Mutating a minibinder against Bud32

The target is Bud32, the tRNA A-37 threonylcarbamoyl transferase component from Verrucomicrobiota.

Target sequence: MRDVKDTLRSLVRIGYDGRVWKTFRGPKADERFANEVRILRHLEERGCPFVPRLLESEPDQLRIVTSNCGQRVEHLSEDRAKQIFAELEAYGVRHDDAEVRNITYRASDGRFCVIDFEFATLLDGPST

Starting minibinder sequence: QSYIIRKYFKAAAKGGLRNLKDAKEYLMGLAEAKGDKEEMKEVEKLFKKYLKLYIEREKKKNQ

The predicted pose of the binder on its target:
């Protein structure tokens, strides 16, 4: 298991099978966990092809397992990043942390992807 | 590396034109960040090659 991110708010590791393990910790970790699970399930239902797939959800440990969307891009223009986040909004999700650091490149099929939905908002909530 | 660049374009071509364009943008970004103008030229050259191959395959599918 290799550490990818180890901060006060989360621990992200890559397993030997390439799957991504994310543990939520620190302030409001339960809320951030619940929100990311909700958003990822929504995006999968809508068939969004450029986000992680939620493979496992372990609420007692505030941990999820997802598919691997590759590494963060080191250089991408802000305009291109805005376009990618706008595509996400067509699937009913506003990222709300729409920074280049949350865009990855998935080399297996050659696609820019968006990660980290702990602050994201459903645009098509209960009709609001 | 020409080998690495070809590997990325091969994978992207399976996803179609959109993914070929994403691959070009990604690889160009890496080359620009290094200041490697020769790699930038290689990315452009190989993009044109794989785009042409993709277009030729799409034409054969429609015959």
């Amino acid at each position: 298991m290799r550490d990818v991110k180890d901060t006060l708010r989360s621990l992200v590791r890559i397993g030997y099978d390439g799957r991504v393990w994310k543990t939520f910790r620190g302030p409001k970790a339960d809320e951030r966990f619940a929100n990311e699970v909700r958003i990822l399930r929504h995006l999968e239902e809508r068939g969004c092809p450029f986000v992680p797939r939620l493979l496992e959800s372990e609420p007692d440990q505030l941990r999820i397992v997802t598919s691997n969307c590759g590494q963060r891009v080191e250089h991408l223009s802000e305009d291109r990043a805005k376009q990618i986040f706008a595509e996400l909004e067509a699937y009913g999700v506003r990222h709300d942390d729409a920074e280049v650091r949350n865009i990855t490149y998935r080399a297996s099929d050659g696609r820019f992807c968006v990660i980290d939905f702990e602050f994201a908002t459903l645009l098509d909530g209960p009709s609001t | 590396q020409s080998y690495i660049i070809r590997k990325y374009f091969k994978a992207a071509a399976k996803g179609g034109l959109r993914n070929l364009k994403d691959a070009k943008e990604y690889l160009m970004g890496l080359a620009e960040a290094k200041g490697d103008k020769e790699e930038m030229k290689e990315v452009e050259k190989l993009f044109k090659k794989y785009l042409k191959l993709y277009i030729e395959r799409e034409k054969k599918k429609n015959q």

All structures and binding outcomes here are computational predictions, and none has been measured.

1. The starting sequence is the first working design. Its Ala23, in helix 2, just grazes the target's Tyr105 and Gly110. Would A23L be a gain or a loss for binding? A large predicted loss, and Ala23 stays. The variant cannot be placed on the target with confidence. A plausible reason is that the helix lies too close to the target here to admit leucine.

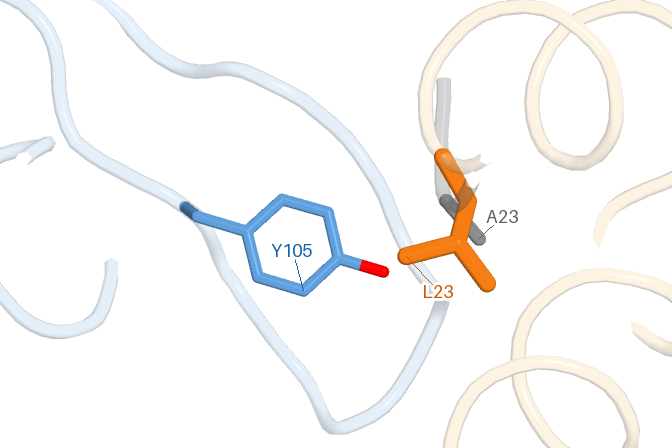
A23L beside the target's Tyr105, with the old side chain in gray, the new one in orange and the target in blue. The close-ups each come from a single predicted structure, whose polar contacts are dashed; the discussion ignores those that don't recur across predictions.

2. A23I puts a β-branched side chain at the same spot, next to the target's Tyr105 and Gly110. How does this variant compare with the working design? It is predicted to bind far worse and is dropped. Again no reliable complex emerges, which suggests that added bulk is the trouble, wherever the side chain branches.

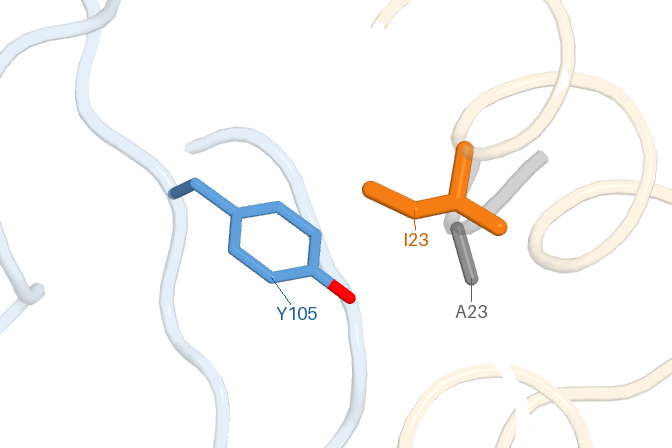
A23I beside the target's Tyr105.

3. The binder's Arg18, in helix 2, forms a salt bridge with the target's Glu87 and rests on Arg111, close to the positive charges of both Arg111 and Arg80. Further along that helix, Ala33 brushes the target's His75. What verdict would you give R18D with A33T? Unfavorable: predicted binding goes down, and neither mutation is kept. Asp18 finds no steady partner, while Thr33 lies against the target's Glu74. The binder's Asn19 and Asp22 also lose interactions with the target's Arg111, and Asp22 its hydrogen bond to the Phe112 backbone. Aspartate may be too short to reach the arginines, but the effects of the two mutations cannot be separated.

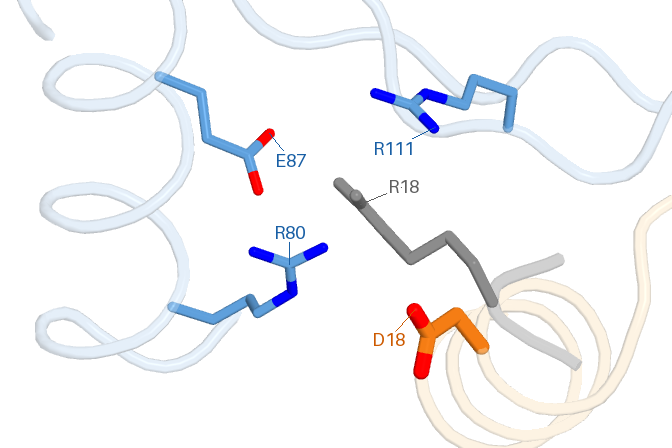
R18D with the target's Arg80, Glu87 and Arg111.

4. The binder's Tyr26, in helix 2, nestles against the target's Val73, Tyr105 and Phe112. How would you describe binding after Y26I? It is predicted to be much weaker than the working design's, so Tyr26 stays. The variant has no dependable bound position. Isoleucine is hydrophobic, but it probably lacks the reach and flat face needed to cover this largely aromatic patch.

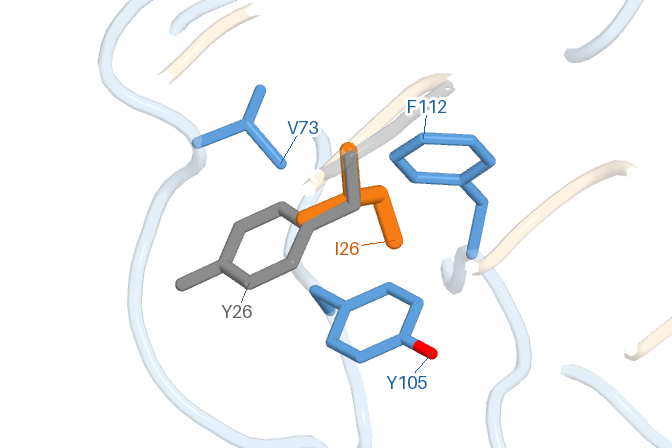
Y26I laid onto the earlier design's pose, with the target's Val73, Tyr105 and Phe112.

5. The binder's Asp22, in helix 2, forms salt bridges with the target's Arg80 and Arg111, touches Phe112 and hydrogen-bonds to its backbone. Is D22I a gain or a loss? A large computed loss, and Asp22 stays. No convincing complex forms in the model. An isoleucine side chain can neither pair with arginine nor accept a hydrogen bond, so the mutation likely removes a polar anchor.

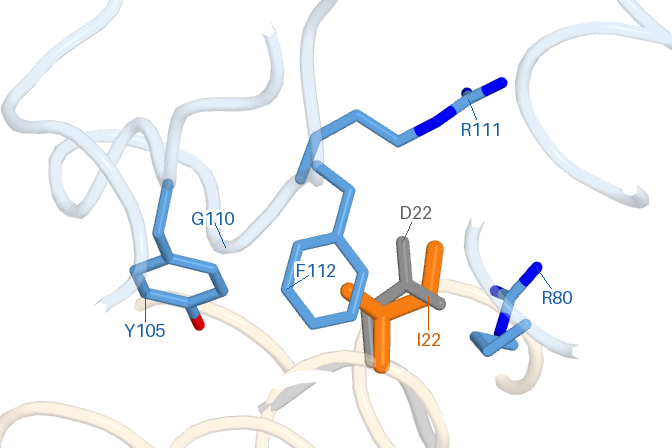
D22I laid onto the earlier design's pose, with target residues including Arg80, Arg111 and Phe112.

6. The binder's Glu25, in helix 2, lies against the target's Leu76, Arg80 and Phe112 and forms a salt bridge with Arg80. Following E25Q, together with A23V beside the target's Tyr105 and Gly110, how does the binder compare with the working design? It is expected to bind far worse, and both mutations are dropped. Its placement on the target becomes uncertain. Valine may crowd the site, as suspected for leucine and isoleucine, so this variant says little about glutamine at 25.

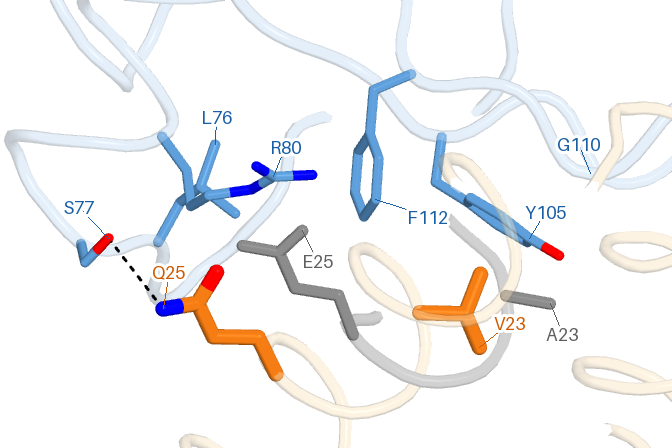
E25Q and A23V with the target's Leu76, Ser77, Arg80, Tyr105, Gly110 and Phe112.

7. The binder's Arg18 still pairs with the target's Glu87 near Arg80 and Arg111, while Val43, in binder helix 3, has no lasting target contact. What is your verdict on R18Q with V43T? Favorable: predicted binding goes up, and this becomes the working design. Gln18 leans on the target's Arg80, and Thr43 stays out of contact. The binder's Glu25 gains hydrogen bonds to the side chain and backbone of the target's Ser77, and its Ala33 meets the target's Glu74. The binder's Asn19 and Asp22 lose the same contacts as in variant 3, so those losses alone do not decide the outcome. Relief of charge repulsion is a likely explanation, though a contribution from V43T cannot be excluded.

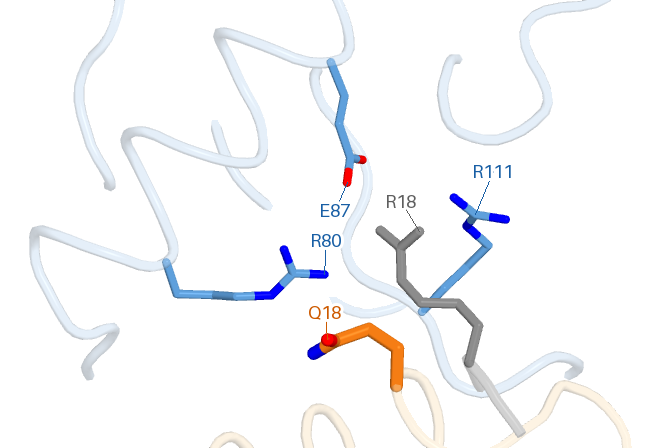
R18Q with the target's Arg80, Glu87 and Arg111.

8. Y26W enlarges the binder ring that sits against the target's Val73, Tyr105 and Phe112. How does this variant bind relative to the working design? Far more weakly, by prediction, and Tyr26 remains. The model gives no trustworthy arrangement of the pair. With both isoleucine and tryptophan disfavored, the patch seems to need something close to tyrosine's size and shape.

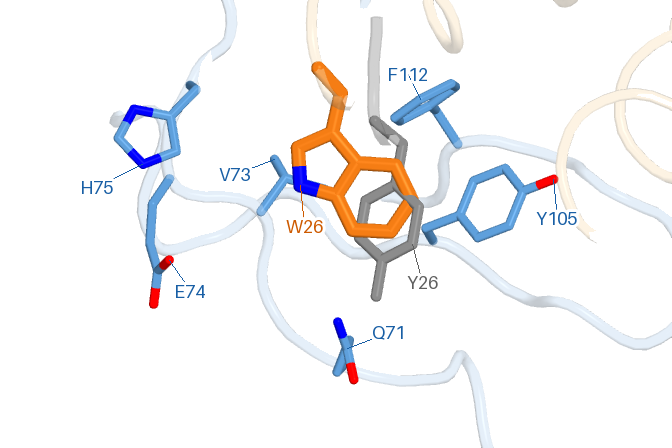
Y26W with target residues including Val73, Tyr105 and Phe112.

9. The binder's Tyr8, in helix 1, rests on the target's Tyr105 and Ala107. Would Y8H be a gain or a loss? A predicted gain, and His8 joins the working design. It stays against the target's Tyr105 and adds a hydrogen bond to it. The binder's Asn19 gains a hydrogen bond to the target's Asp109 and contact with Arg111, which again forms a salt bridge with the binder's Asp22. Some packing against the target's Gly110, Val73 and Glu74 is lost. The smaller polar ring may let the binder settle more snugly against the Asp109 loop.

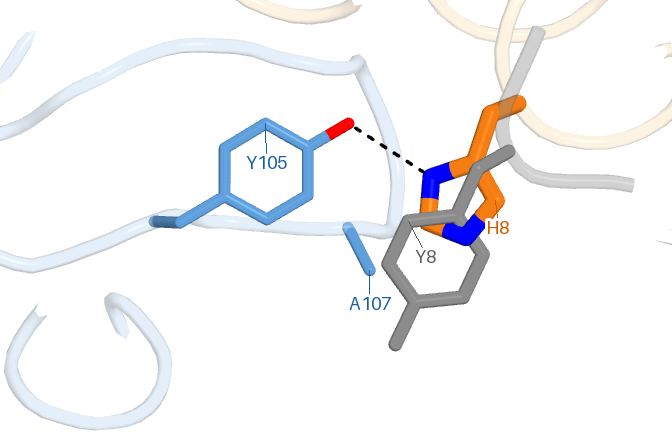
Y8H with the target's Tyr105 and Ala107.

10. The binder's Glu25 now hydrogen-bonds to the target's Ser77 and lies along Arg80 and Phe112. Following E25D, how does the binder compare with the working design? Its computed binding is far worse, so Glu25 stays. Asp25 forms a salt bridge with the target's Arg80 and still touches Phe112, but the Ser77 bonds vanish, and the binder's Gln18 leaves Arg80. Since the charge is unchanged, glutamate's extra reach is probably what matters.

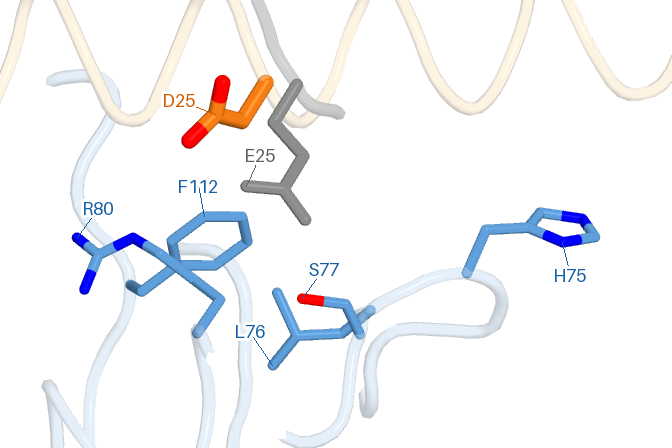
E25D with target residues including Ser77, Arg80 and Phe112.

11. In the updated binder, Ala23 still only skims the target's Tyr105 and Gly110. What verdict does A23L earn in this setting? Unfavorable: predicted binding falls steeply, and alanine is retained. Once more there is no reliable bound structure, suggesting that the mutations elsewhere have opened no room here.

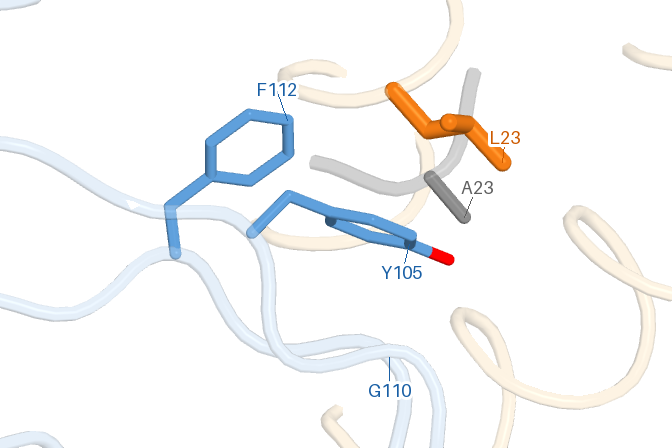
A23L with the target's Tyr105, Gly110 and Phe112.

12. The binder's Ala13, in helix 1, makes no consistent contact with the target. How would you describe the binding of the A13M variant? It is predicted to be tighter than the working design's, and Met13 is carried forward. Methionine makes no consistent target contact either, so the contacts do not explain the gain. Better packing within the binder is only a guess.

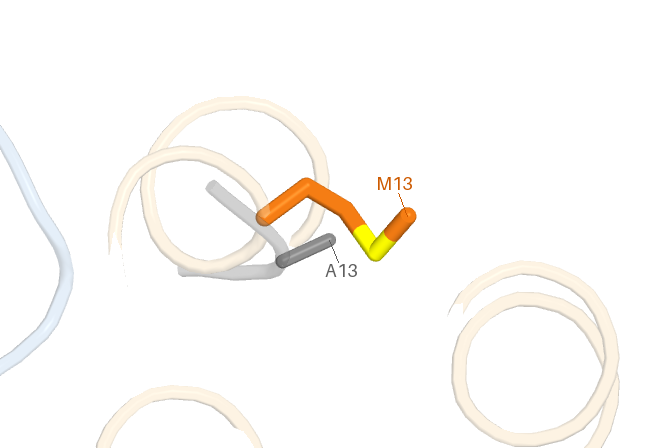
A13M, with no target residue close enough to be drawn.

13. The binder's Ala11, in helix 1, touches the target's Asp109, and its Gln18 lies against the target's Arg80 and Arg111. Would A11R with Q18R be a gain or a loss? A large predicted loss, and both are discarded. Arg11 contacts the target's Ser108, while Arg18 recovers the Glu87 salt bridge but again sits near the two target arginines. The binder's Glu25 trades its bonds to the target's Ser77 for a salt bridge with Arg80. A backbone hydrogen bond that the working design now has between its Ala23 and the target's Gly110 also goes. Renewed repulsion would fit variant 7, although A11R may share the blame.

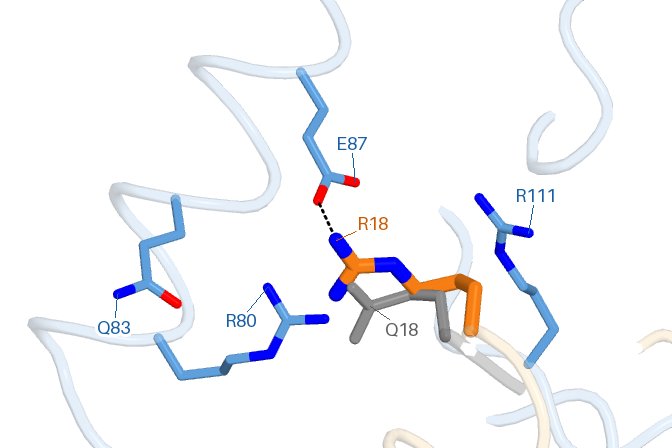
Q18R with the target's Arg80, Gln83, Glu87 and Arg111.

14. The binder's Lys14, in helix 1, only just reaches the target's Ser108. Following K14Y, along with Q18M at the contact with the target's Arg80 and Arg111, how does the binder compare with the working design? It is modelled to bind far worse, and neither is kept. Tyr14 has no steady target contact, and Met18 touches only Arg80. Hydrogen bonds from the binder's Asn19 and Ala23 to the target's Asp109 side chain and Gly110 backbone are lost. Position 18 may need polarity as well as neutrality, but K14Y could equally be responsible.

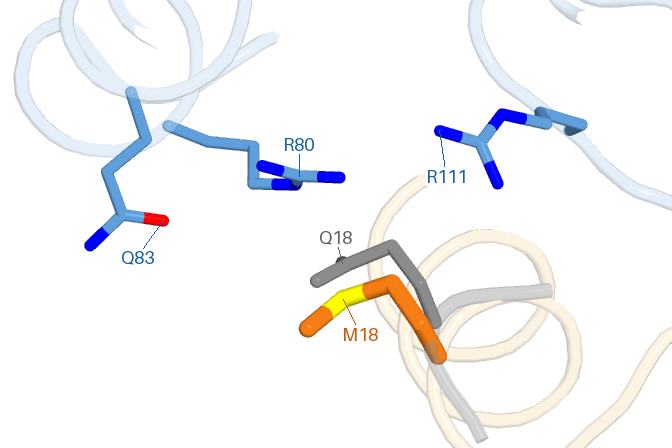
Q18M with the target's Arg80, Gln83 and Arg111.

15. The binder's Asn19, in helix 2, hydrogen-bonds to the backbone and side chain of the target's Asp109 and touches Arg111. What verdict would you give N19H? Unfavorable: expected binding goes down, and Asn19 stays. His19 keeps the backbone bond and spreads over the target's Asp109, Gly110 and Arg111, but loses the side-chain bond. The binder's Ala23 also loses its bond to the target's Gly110. Broader packing apparently does not repay the lost hydrogen bonds.

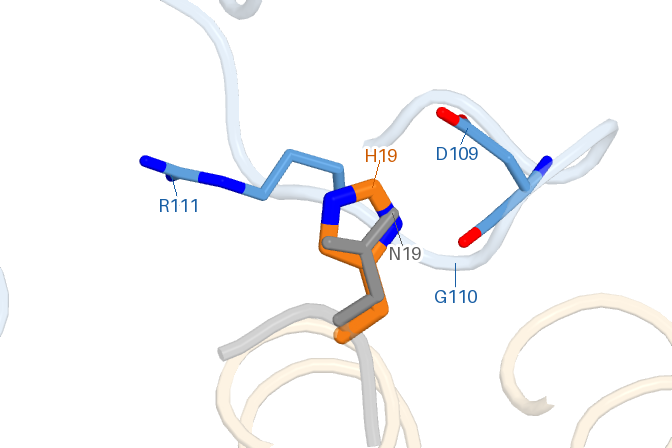
N19H with the target's Asp109, Gly110 and Arg111.

16. The binder's His8 both rests on the target's Tyr105 and hydrogen-bonds to it. How does the H8L variant bind compared with the working design? Much more weakly in the prediction, so His8 remains. Leu8 touches the target's Ala107 instead. The binder's Glu25 picks up the target's Leu76, but its Asn19 loses a bond to the target's Asp109, and both Asn19 and Asp22 lose packing against the target's Arg111. Without a polar ring engaging Tyr105, the neighboring contacts seem to loosen.

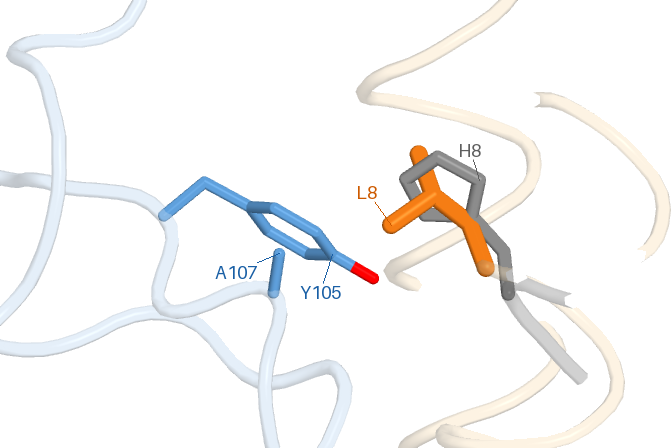
H8L with the target's Tyr105 and Ala107.

17. H8N replaces the binder ring on the target's Tyr105, and Q18K replaces the amide against the target's Arg80 and Arg111. Is the pair a gain or a loss? A large computed loss, and the working design stands. Asn8 keeps a hydrogen bond to Tyr105 but not the packing, while Lys18 pairs with the target's Glu87 near the like charge of Arg111. As in variant 13, the binder's Glu25 swaps the target's Ser77 for a salt bridge with Arg80, and its Ala23 loses the bond to the target's Gly110. The missing ring, the added charge or both could be the cause.

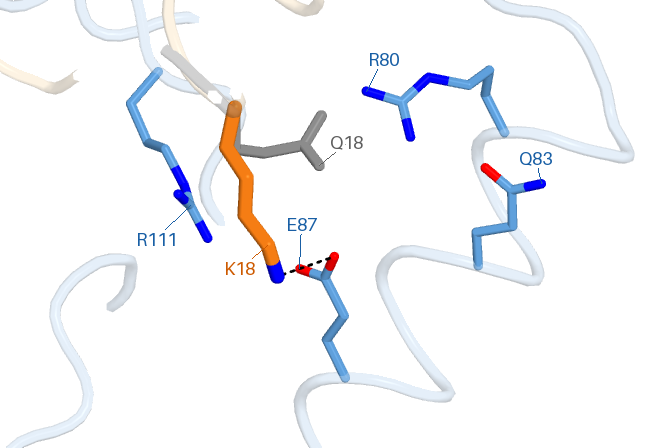
Q18K with the target's Arg80, Gln83, Glu87 and Arg111.

The best design overall is variant 12, which carries Y8H, A13M, R18Q and V43T. It is predicted to bind far better than the starting design, with a confidently modelled interface.

Final sequence: QSYIIRKHFKAAMKGGLQNLKDAKEYLMGLAEAKGDKEEMKETEKLFKKYLKLYIEREKKKNQ

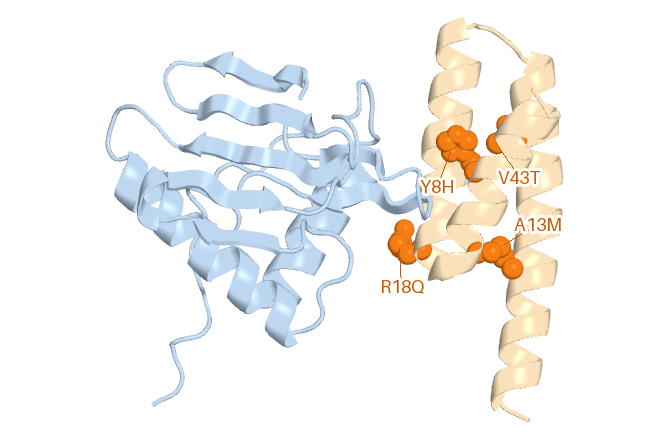
The final complex, with the target in pale blue, the binder in pale orange and the side chains that differ from the start as orange spheres.

The predictions favor a binder whose helix 2 carries most of the interface. They favor aspartate at 22 to pair with the target's Arg80 and Arg111, glutamate at 25 to reach its Ser77, and tyrosine at 26 to fit its Tyr105 and Phe112. Asparagine at 19 and a small alanine at 23 suit the target's loop at Asp109 and Gly110. From helix 1, histidine at 8 offers the target's Tyr105 both a ring and a hydrogen bond, while methionine at 13 helps for no evident reason. Neutral, polar glutamine looks best at 18, though that position is never mutated alone. The predictions disfavor bulk at 23, a shorter acid at 25, isoleucine or tryptophan at 26, histidine at 19, aliphatic side chains at 8 or 22 and, less certainly, a positive charge at 18 beside the target's arginines.